The target was a bacterial Roadblock/LAMTOR2 domain-containing protein.

Target sequence: MSFEEILQSIVDDCGGGCGAALMGLDGVAIATASPSVGIAADDPLEGDVTNAGIEFGRILVEMTKASDSLGTGPLREAVISLARVTLIFHGVDEELILALALRPDGNLGKARYLIRRNLPGIRAEL

Starting antibody Fv, numbered sequentially along VH and along VL: VH: EVQLVQSGAEVKKPGESLKISCKGSGYKFSSGSIGWVRQMPGKGLEWMGIIYLPIDYIRYSPSFQGQVTISADKSITTAYLQWSSLKASDTAMYYCARRVFLGTTGVLDLWGQGTLVTVSS VL: DIVMTQTPLSSPVTLGQPASISCRSSQSLLNSEGDEALSWLQQRPGQPPRLLIYEASNRASGVPDRFSGSGAGTDFTLKISRVEAEDVGVYYCMQTPKLPYTFGGGTKVEIK

Computed backbone of the complex, before any changes:
């Protein structure tokens, strides 16, 4: 499967998916997907998680520095629950992250499962 | 058979340009990544950089940033390493290697035979 | 950059006897999944390197079971239980949790 196909399946299957991206913390988007059923009118990201990835990417870098200072290892996953969107960021390799946006009432548990289930397939293409 | 085949040995003078190739066959070349490794005569291995083939995403070792160009042409399953102006200190063996993930760790599981580049005045 | 330090530089060994090679990294090689991102490569004379061990302890396909890897964090070891003539060459450790990837300086295994 292509990166876009994998991201599409995660967005569509997780329950409340608003968008996904495979991207670098420097803001370079590798692949993106939006919901097959169409973008919800109240989605604050308009189906495009890339800008959230850029903005929160700077914060993830600082989290990694903090963990390095503590000796607690690389950042694996960050979940950020905001009033209008839930964001999930998961490490893929040394340079890339997977970003997923959900509605606030979206199924976070299933989303995290689908991300982790698909990481091997994403890495096989890298 | 699964292999990476590199272009032949080169003898050059300082200031000349050079582009060497690494052709993959027997596997899906557009999957995974190709890294380049330098081995100076009688010395160890040095990482030069990597191209993520699906997306043409390139990362250089800081020591080689601006010194070489990594590229690929997926239509002919070939990666390239290129100098715009060679120096005598570029005399070395150059390997390409496929980077894949086995489990969660990156590895160089397939290596080209090497391209000897000799630069002398 | 993660600095990789190998010892010894040279390991002359009598045929059939064991060899042990040490690799130390300047920082932990655990990746974000909690796995040790450390490989061992073998370079026989006149040949390109070849993958021997990945993830600190897993043998690559076709590698004889006399090769074993161990270690965690910053300290890793490659052992050859009974050195054979075909094992002559230079062995390198390599880290991959962080770009740029870096190699140890190499250990030459030779028959004395």
């Amino acid at each position: 499967m292509s990166f876009e196909e994998i991201l599409q399946s995660i967005v569509d299957d997780c329950g409340g998916g608003c968008g996904a991206a495979l991207m670098g913390l420097d803001g370079v988007a590798i692949a993106t997907a939006s919901p097959s059923v169409g973008i919800a009118a109240d989605d604050p990201l308009e189906g495009d998680v890339t800008n959230a990835g850029i903005e929160f990417g700077r914060i993830l870098v600082e989290m990694t520095k903090a963990s390095d200072s503590l000796g607690t290892g690389p950042l694996r996953e960050a979940v950020i629950s905001l009033a209008r969107v839930t964001l999930i960021f998961h490490g893929v390799d040394e340079e890339l992250i997977l970003a997923l946006a959900l509605r606030p009432d979206g199924n976070l548990g299933k989303a995290r499962y689908l991300i982790r289930r698909n990481l091997p397939g994403i890495r096989a293409e890298l | 058979e699964v292999q990476l085949v590199q272009s032949g040995a080169e003898v050059k003078k300082p200031g000349e340009s050079l582009k060497i190739s690494c052709k993959g066959s027997g596997y899906k070349f557009s999957s995974g990544s190709i890294g380049w490794v330098r081995q100076m005569p009688g010395k160890g291995l040095e990482w030069m950089g990597i191209i993520y083939l699906p997306i043409d995403y390139i990362r250089y070792s800081p020591s080689f940033q601006g010194q070489v160009t990594i590229s690929a042409d997926k239509s002919i399953t070939t990666a390239y390493l290129q100098w715009s102006s060679l120096k005598a200190s570029d005399t070395a063996m150059y390997y390409c290697a496929r980077r894949v993930f086995l489990g969660t760790t990156g590895v160089l599981d397939l290596w080209g035979q090497g391209t000897l580049v000799t630069v002398s005045s | 950059d993660i600095v990789m330090t190998q010892t010894p530089l040279s390991s002359p060994v009598t045929l059939g006897q064991p060899a042990s090679i040490s690799c130390r990294s300047s920082q932990s090689l655990l990746n974000s999944e909690g796995d040790e991102a450390l490989s061992w490569l073998q370079q026989r004379p006149g040949q390109p390197p070849r993958l021997l061990i990945y993830e600190a302890s897993n043998r690559a396909s076709g590698v004889p079971d006399r090769f074993s890897g161990s270690g965690a964090g910053t300290d890793f070891t490659l052992k050859i239980s009974r050195v054979e003539a075909e094992d002559v060459g230079v062995y390198y450790c390599m880290q991959t949790p962080k770009l740029p990837y870096t190699f140890g300086g190499g250990t030459k295994v030779e028959i004395k």

Nothing was measured at the bench, and all structures and effects on binding are a model's predictions.

The first mutant, VH Y52F in CDR-H2, was predicted to be very harmful. The tyrosine had hydrogen-bonded to target D93 and E94 and rested against L126. Phenylalanine keeps the ring but lacks the hydroxyl, so losing those bonds may have been the cost, although the mutant could not be placed reliably on the target.

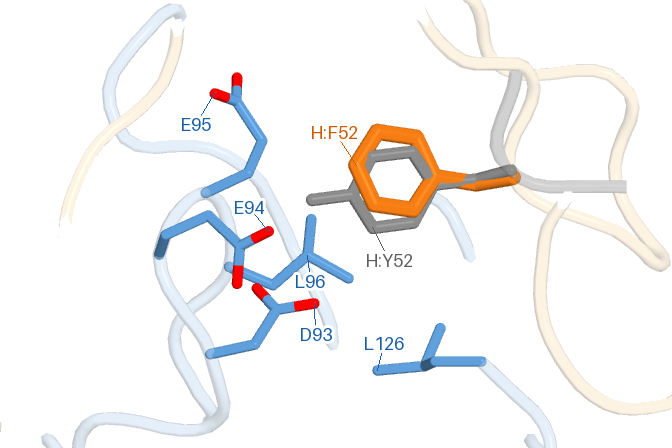
VH Y52F near target D93, E94 and L126, with the old side chain gray, the new one orange and target residues blue. Here and below, any dashes link polar atoms that lie close in one sampled model; the discussion ignores those that don't recur across predictions.

VH R59K, also in CDR-H2, was computed to be about neutral and was not kept. Arginine had formed salt bridges with target D26 and E95, while lysine held only E95. VH Y52 lost its bond to target E94, but VH Y57 gained hydrogen bonds to target D26 and E95, which perhaps compensated.

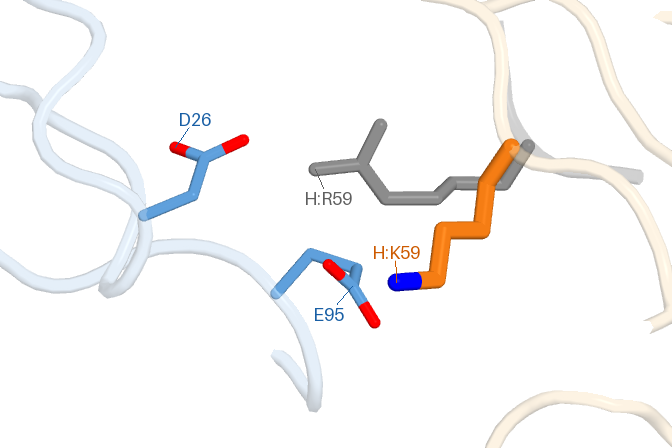
VH R59K beside target D26 and E95.

Pairing VH G32F in CDR-H1 with VH Y57N in CDR-H2 was predicted to destabilize the complex severely. The glycine had made a backbone-to-backbone hydrogen bond with target E125, and the tyrosine had lain against target V28. No trustworthy pose emerged, so crowding at one site could not be told from lost packing at the other.

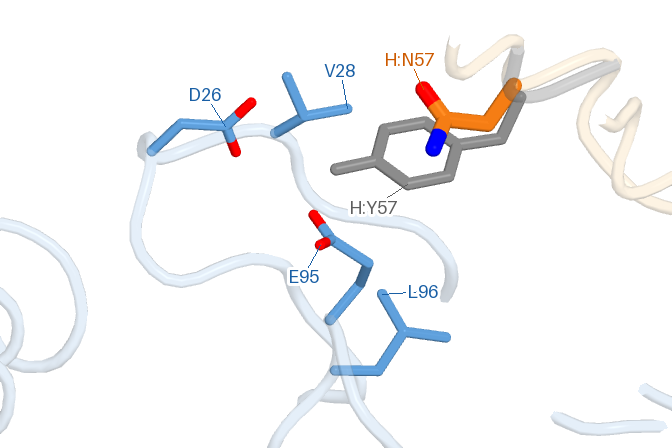
VH Y57N, overlaid on the parent's pose, with target D26, V28, E95 and L96.

With VH G32L alone, the Fv was predicted to bind far more weakly. Its placement was uncertain, but both bulky replacements fit the inference that glycine let the backbone approach target E125 where a large side chain had no room.

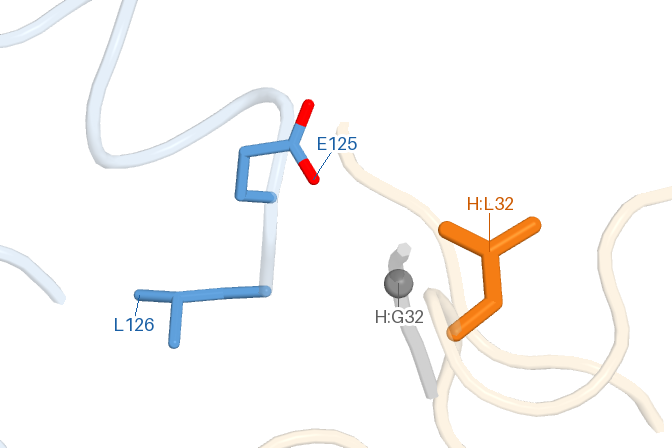
VH G32L next to target E125 and L126.

The next mutant combined VH Y52F and P54I in CDR-H2 with VL S32D in CDR-L1, and was computed to be highly unfavorable. In the parent, the proline had met target F3 and the serine had made a backbone hydrogen bond with target R76. The new contacts were unresolved, and VH Y52F, already harmful alone, could have been enough to explain the result.

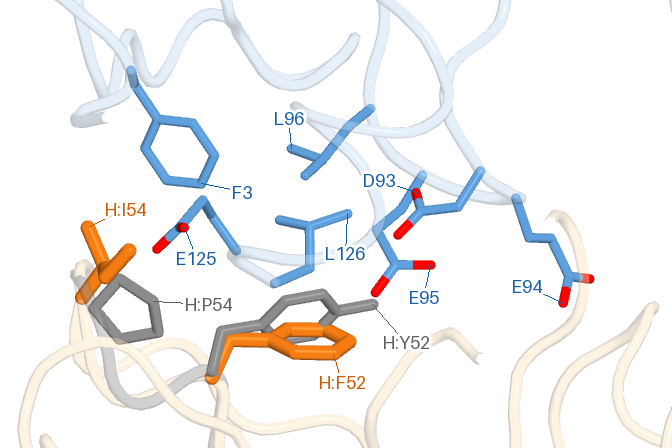
VH Y52F and P54I among target F3, D93, E94 and L126.

VH Y52M was predicted to be harmful. Methionine kept no stable contact with the target, suggesting that a flexible, nonpolar side chain could not stand in for tyrosine beside target D93, E94 and L126. The contacts did not explain why it cost less than phenylalanine.

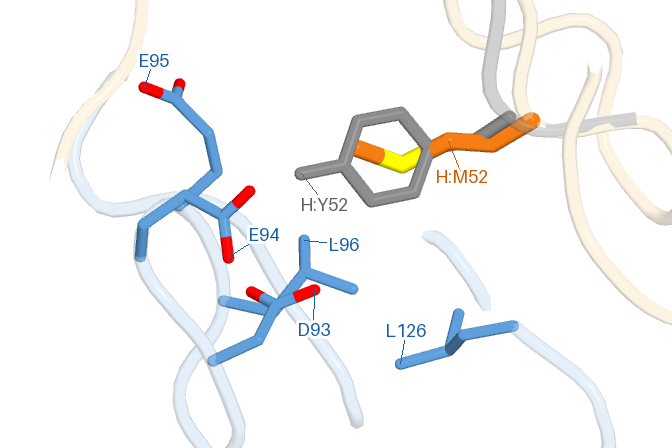
VH Y52M with target D93, E94 and L126.

In CDR-L1, VL N31I was predicted to destabilize the complex greatly. The asparagine had only grazed target P74, and the mutant had no dependable pose, so direct contacts offered no explanation. A role for asparagine in shaping the loop was one possibility.

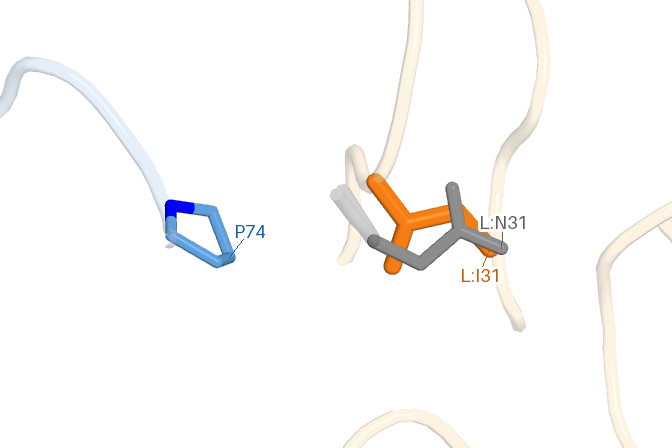
VL N31I, superimposed on the parent's pose, near target P74.

VL E33L in CDR-L1, together with VL L99V and Y101F in CDR-L3, was computed to be strongly unfavorable. The glutamate had formed a salt bridge with target R123, the leucine had leaned on target E94 and E95, and the tyrosine had hydrogen-bonded to E94. Removing a charge and a hydroxyl probably suited this charged surface poorly, but the pose was unclear and no substitution was isolated.

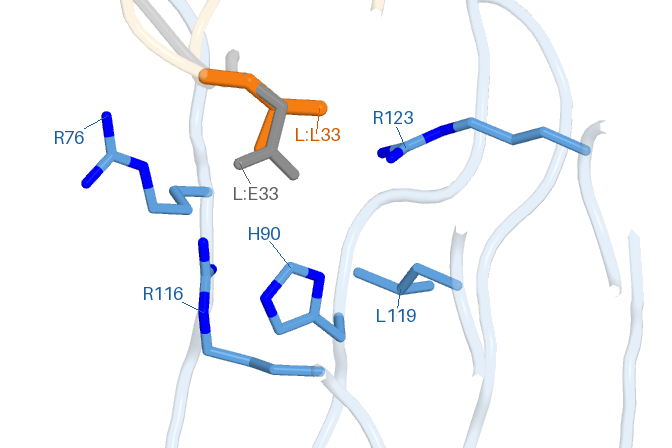
VL E33L, laid onto the parent's pose, with target R76, L119 and R123.

A mutant carrying VH P54L, VH T104A in CDR-H3 and VL N31E was predicted to bind much more weakly. The proline had sat against target F3, whereas the threonine and asparagine had merely brushed target R123 and P74, respectively. Without a credible model of the complex, the cause remained open.

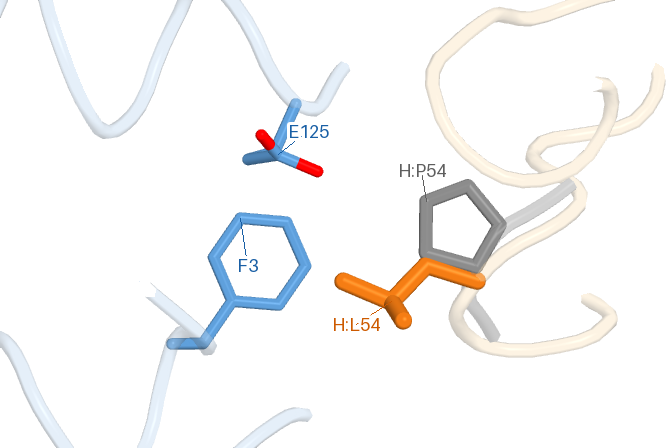
VH P54L, overlaid on the parent's pose, beside target F3 and E125.

VH Y57W with VL L30W in CDR-L1 was predicted to be helpful, and this mutant became the parent. VH W57 kept the contact with target V28 and extended to L96. VL W30 lay along target G71, T72 and G73, where leucine had only skimmed P74. The broader rings may have buried enough surface to offset VH Y52 releasing target D93 and L126, and VL S32 releasing target R76. Neither tryptophan was tested alone.

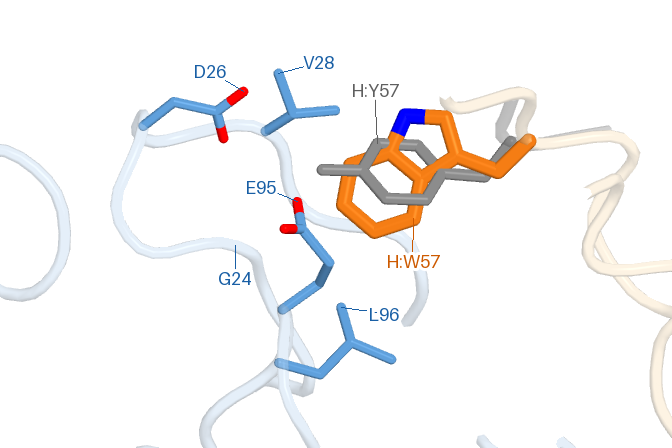
VH Y57W among target G24, V28, E95 and L96.

Adding VH F101Y and D109L in CDR-H3 and VL L99R was predicted to stabilize the complex, and all were carried forward. VH Y101 retained the ring's packing against target D93 and R123, reached L126, and hydrogen-bonded to D93 and E94. VL R99 still lay against target E94 and E95 and added a salt bridge to E95. VH position 109 made no lasting contact before or after, and VH Y52 lost its bond to target E94. A better match to the acidic patch was a likely reason, though the credit could not be divided.

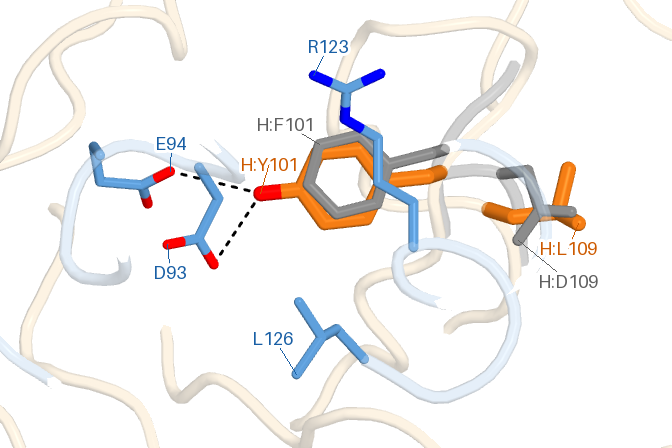
VH F101Y and D109L with target D93, E94, R123 and L126.

The single mutant VH P54R was predicted to bind far more tightly and became the next parent. Arginine preserved the contact with target F3 and added packing and a salt bridge with E125, its long stem and charged tip apparently suiting an aromatic residue beside an acid. Elsewhere, VH I55 reached target L126 and VH R99 paired with target D93, while VL Y101 lost its bond to target E94.

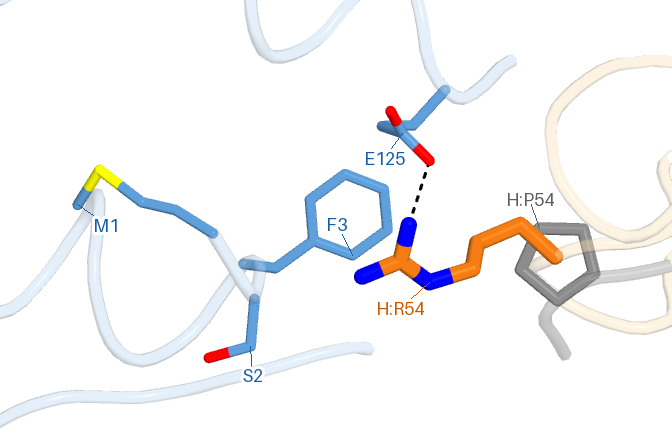
VH P54R near target M1, S2, F3 and E125.

On this parent, VH Y52H was computed to be unfavorable. By now the tyrosine made only glancing contact with target D93 and L126, and histidine just grazed L126. VH I55 lost target L126, VH W57 shifted from target G24 to V28, and the VH R99 salt bridge moved from target D93 to E94. Tyrosine may therefore have helped to position its neighbors.

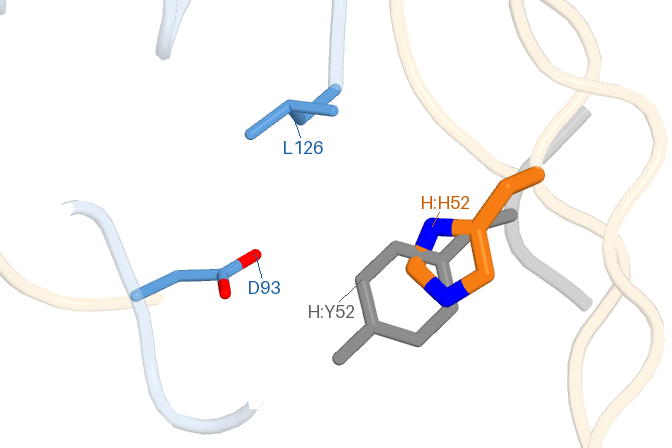
VH Y52H beside target D93 and L126.

Together, VH R59Y, VH R99L in CDR-H3 and VL G34D in CDR-L1 were predicted to be severely harmful. VH R59 had paired with target E95, and VH R99 had held target D93 and the backbone of L126. The glycine had made no consistent contact. No reliable pose was found, but stripping positive charge from opposite the acids was a plausible cause.

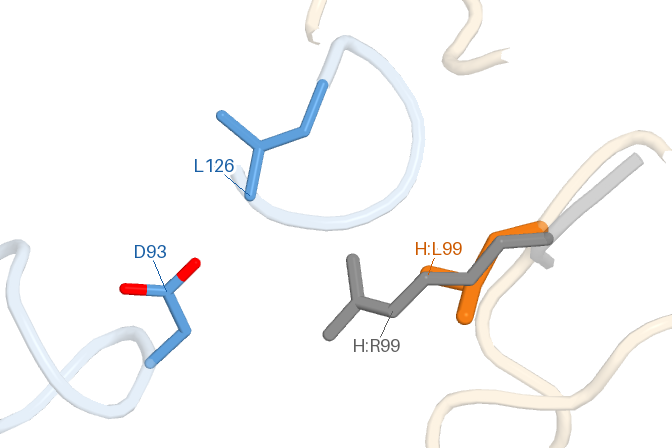
VH R99L with target D93 and L126.

Combining VH S33I in CDR-H1, VH I55T in CDR-H2 and VL R99F was predicted to destabilize the complex markedly. VH I33 lost the serine's hydrogen bond to the target L126 backbone, and the smaller VH T55 kept target I30 but lost F3 and L126. VL F99 rested on target E95 without the arginine's salt bridges to E94 and E95. VH R99 also let go of target L126. New contacts from VH Y52 and W57 evidently did not make up for these combined losses.

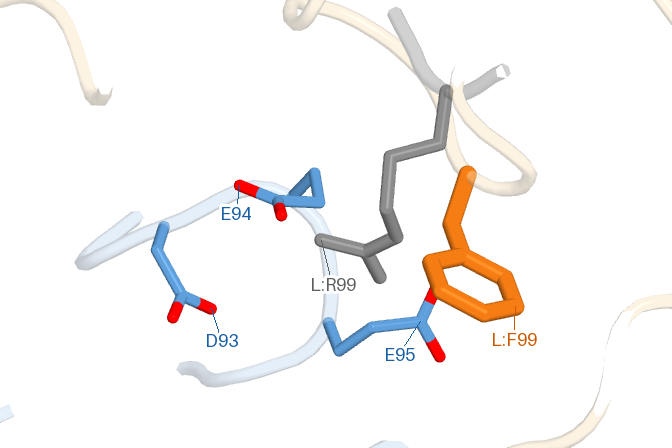
VL R99F facing target D93, E94 and E95.

The mutant with VH Y101H, VL G34E and VL R99K was computed to be very unfavorable. Histidine left target D93, contacting R123 and L126 instead. Lysine kept the salt bridge to target E94 but not E95, and VH R99 again lost the target L126 backbone. VL E34 did gain a salt bridge to target R76, but the looser hold on the acidic patch seemed to outweigh it.

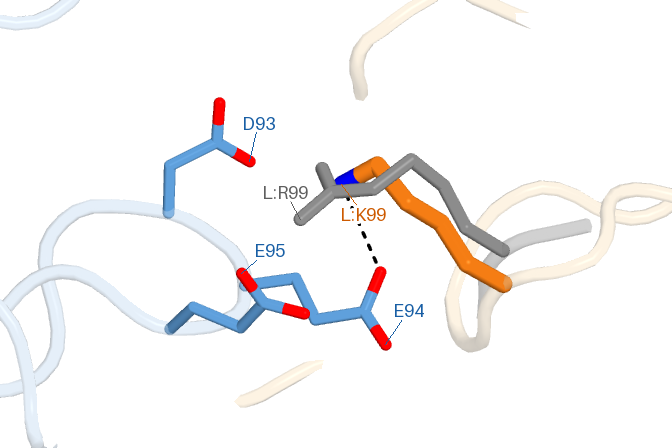
VL R99K alongside target D93, E94 and E95.

The best design overall was the parent established by VH P54R, which was predicted to bind far more tightly than the starting Fv. It carried VH P54R, Y57W, F101Y and D109L, and VL L30W and L99R.

Final sequence: VH: EVQLVQSGAEVKKPGESLKISCKGSGYKFSSGSIGWVRQMPGKGLEWMGIIYLRIDWIRYSPSFQGQVTISADKSITTAYLQWSSLKASDTAMYYCARRVYLGTTGVLLLWGQGTLVTVSS VL: DIVMTQTPLSSPVTLGQPASISCRSSQSLWNSEGDEALSWLQQRPGQPPRLLIYEASNRASGVPDRFSGSGAGTDFTLKISRVEAEDVGVYYCMQTPKRPYTFGGGTKVEIK

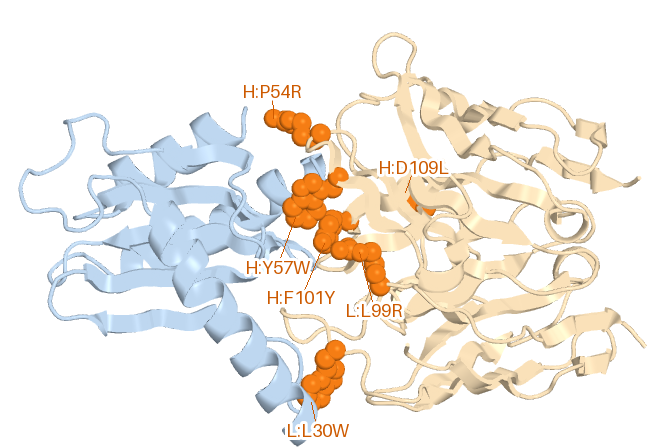
The whole final complex, with the target pale blue, the Fv pale orange and side chains that differ from the start as orange spheres.

The predictions favored a binder that surrounded the target's acidic D93 to E95 stretch and terminal E125 and L126 with positive charges and hydrogen-bond donors. Arginine at VH 54, spanning target F3 and E125, was the only gain traced to a single substitution. Arginines at VH 59, VH 99 and VL 99 met the acidic stretch, with lysine tolerated at VH 59 in the starting design. Tyrosine at VH 101 bonded to target D93, a small hydroxyl side chain at VH 33 held the target L126 backbone, and glutamate at VL 33 paired with target R123. Isoleucine at VH 55 and tryptophan at VH 57 covered the nonpolar surface around target F3, I30 and L96. VL W30 and VH L109 had no clear role in the final interface.

The predictions disfavored bulk at VH G32, every tested replacement of VH Y52, and isoleucine at VL N31. They also went against removing the charged and hydroxyl groups facing the target's acids, though much of that evidence came from combined substitutions.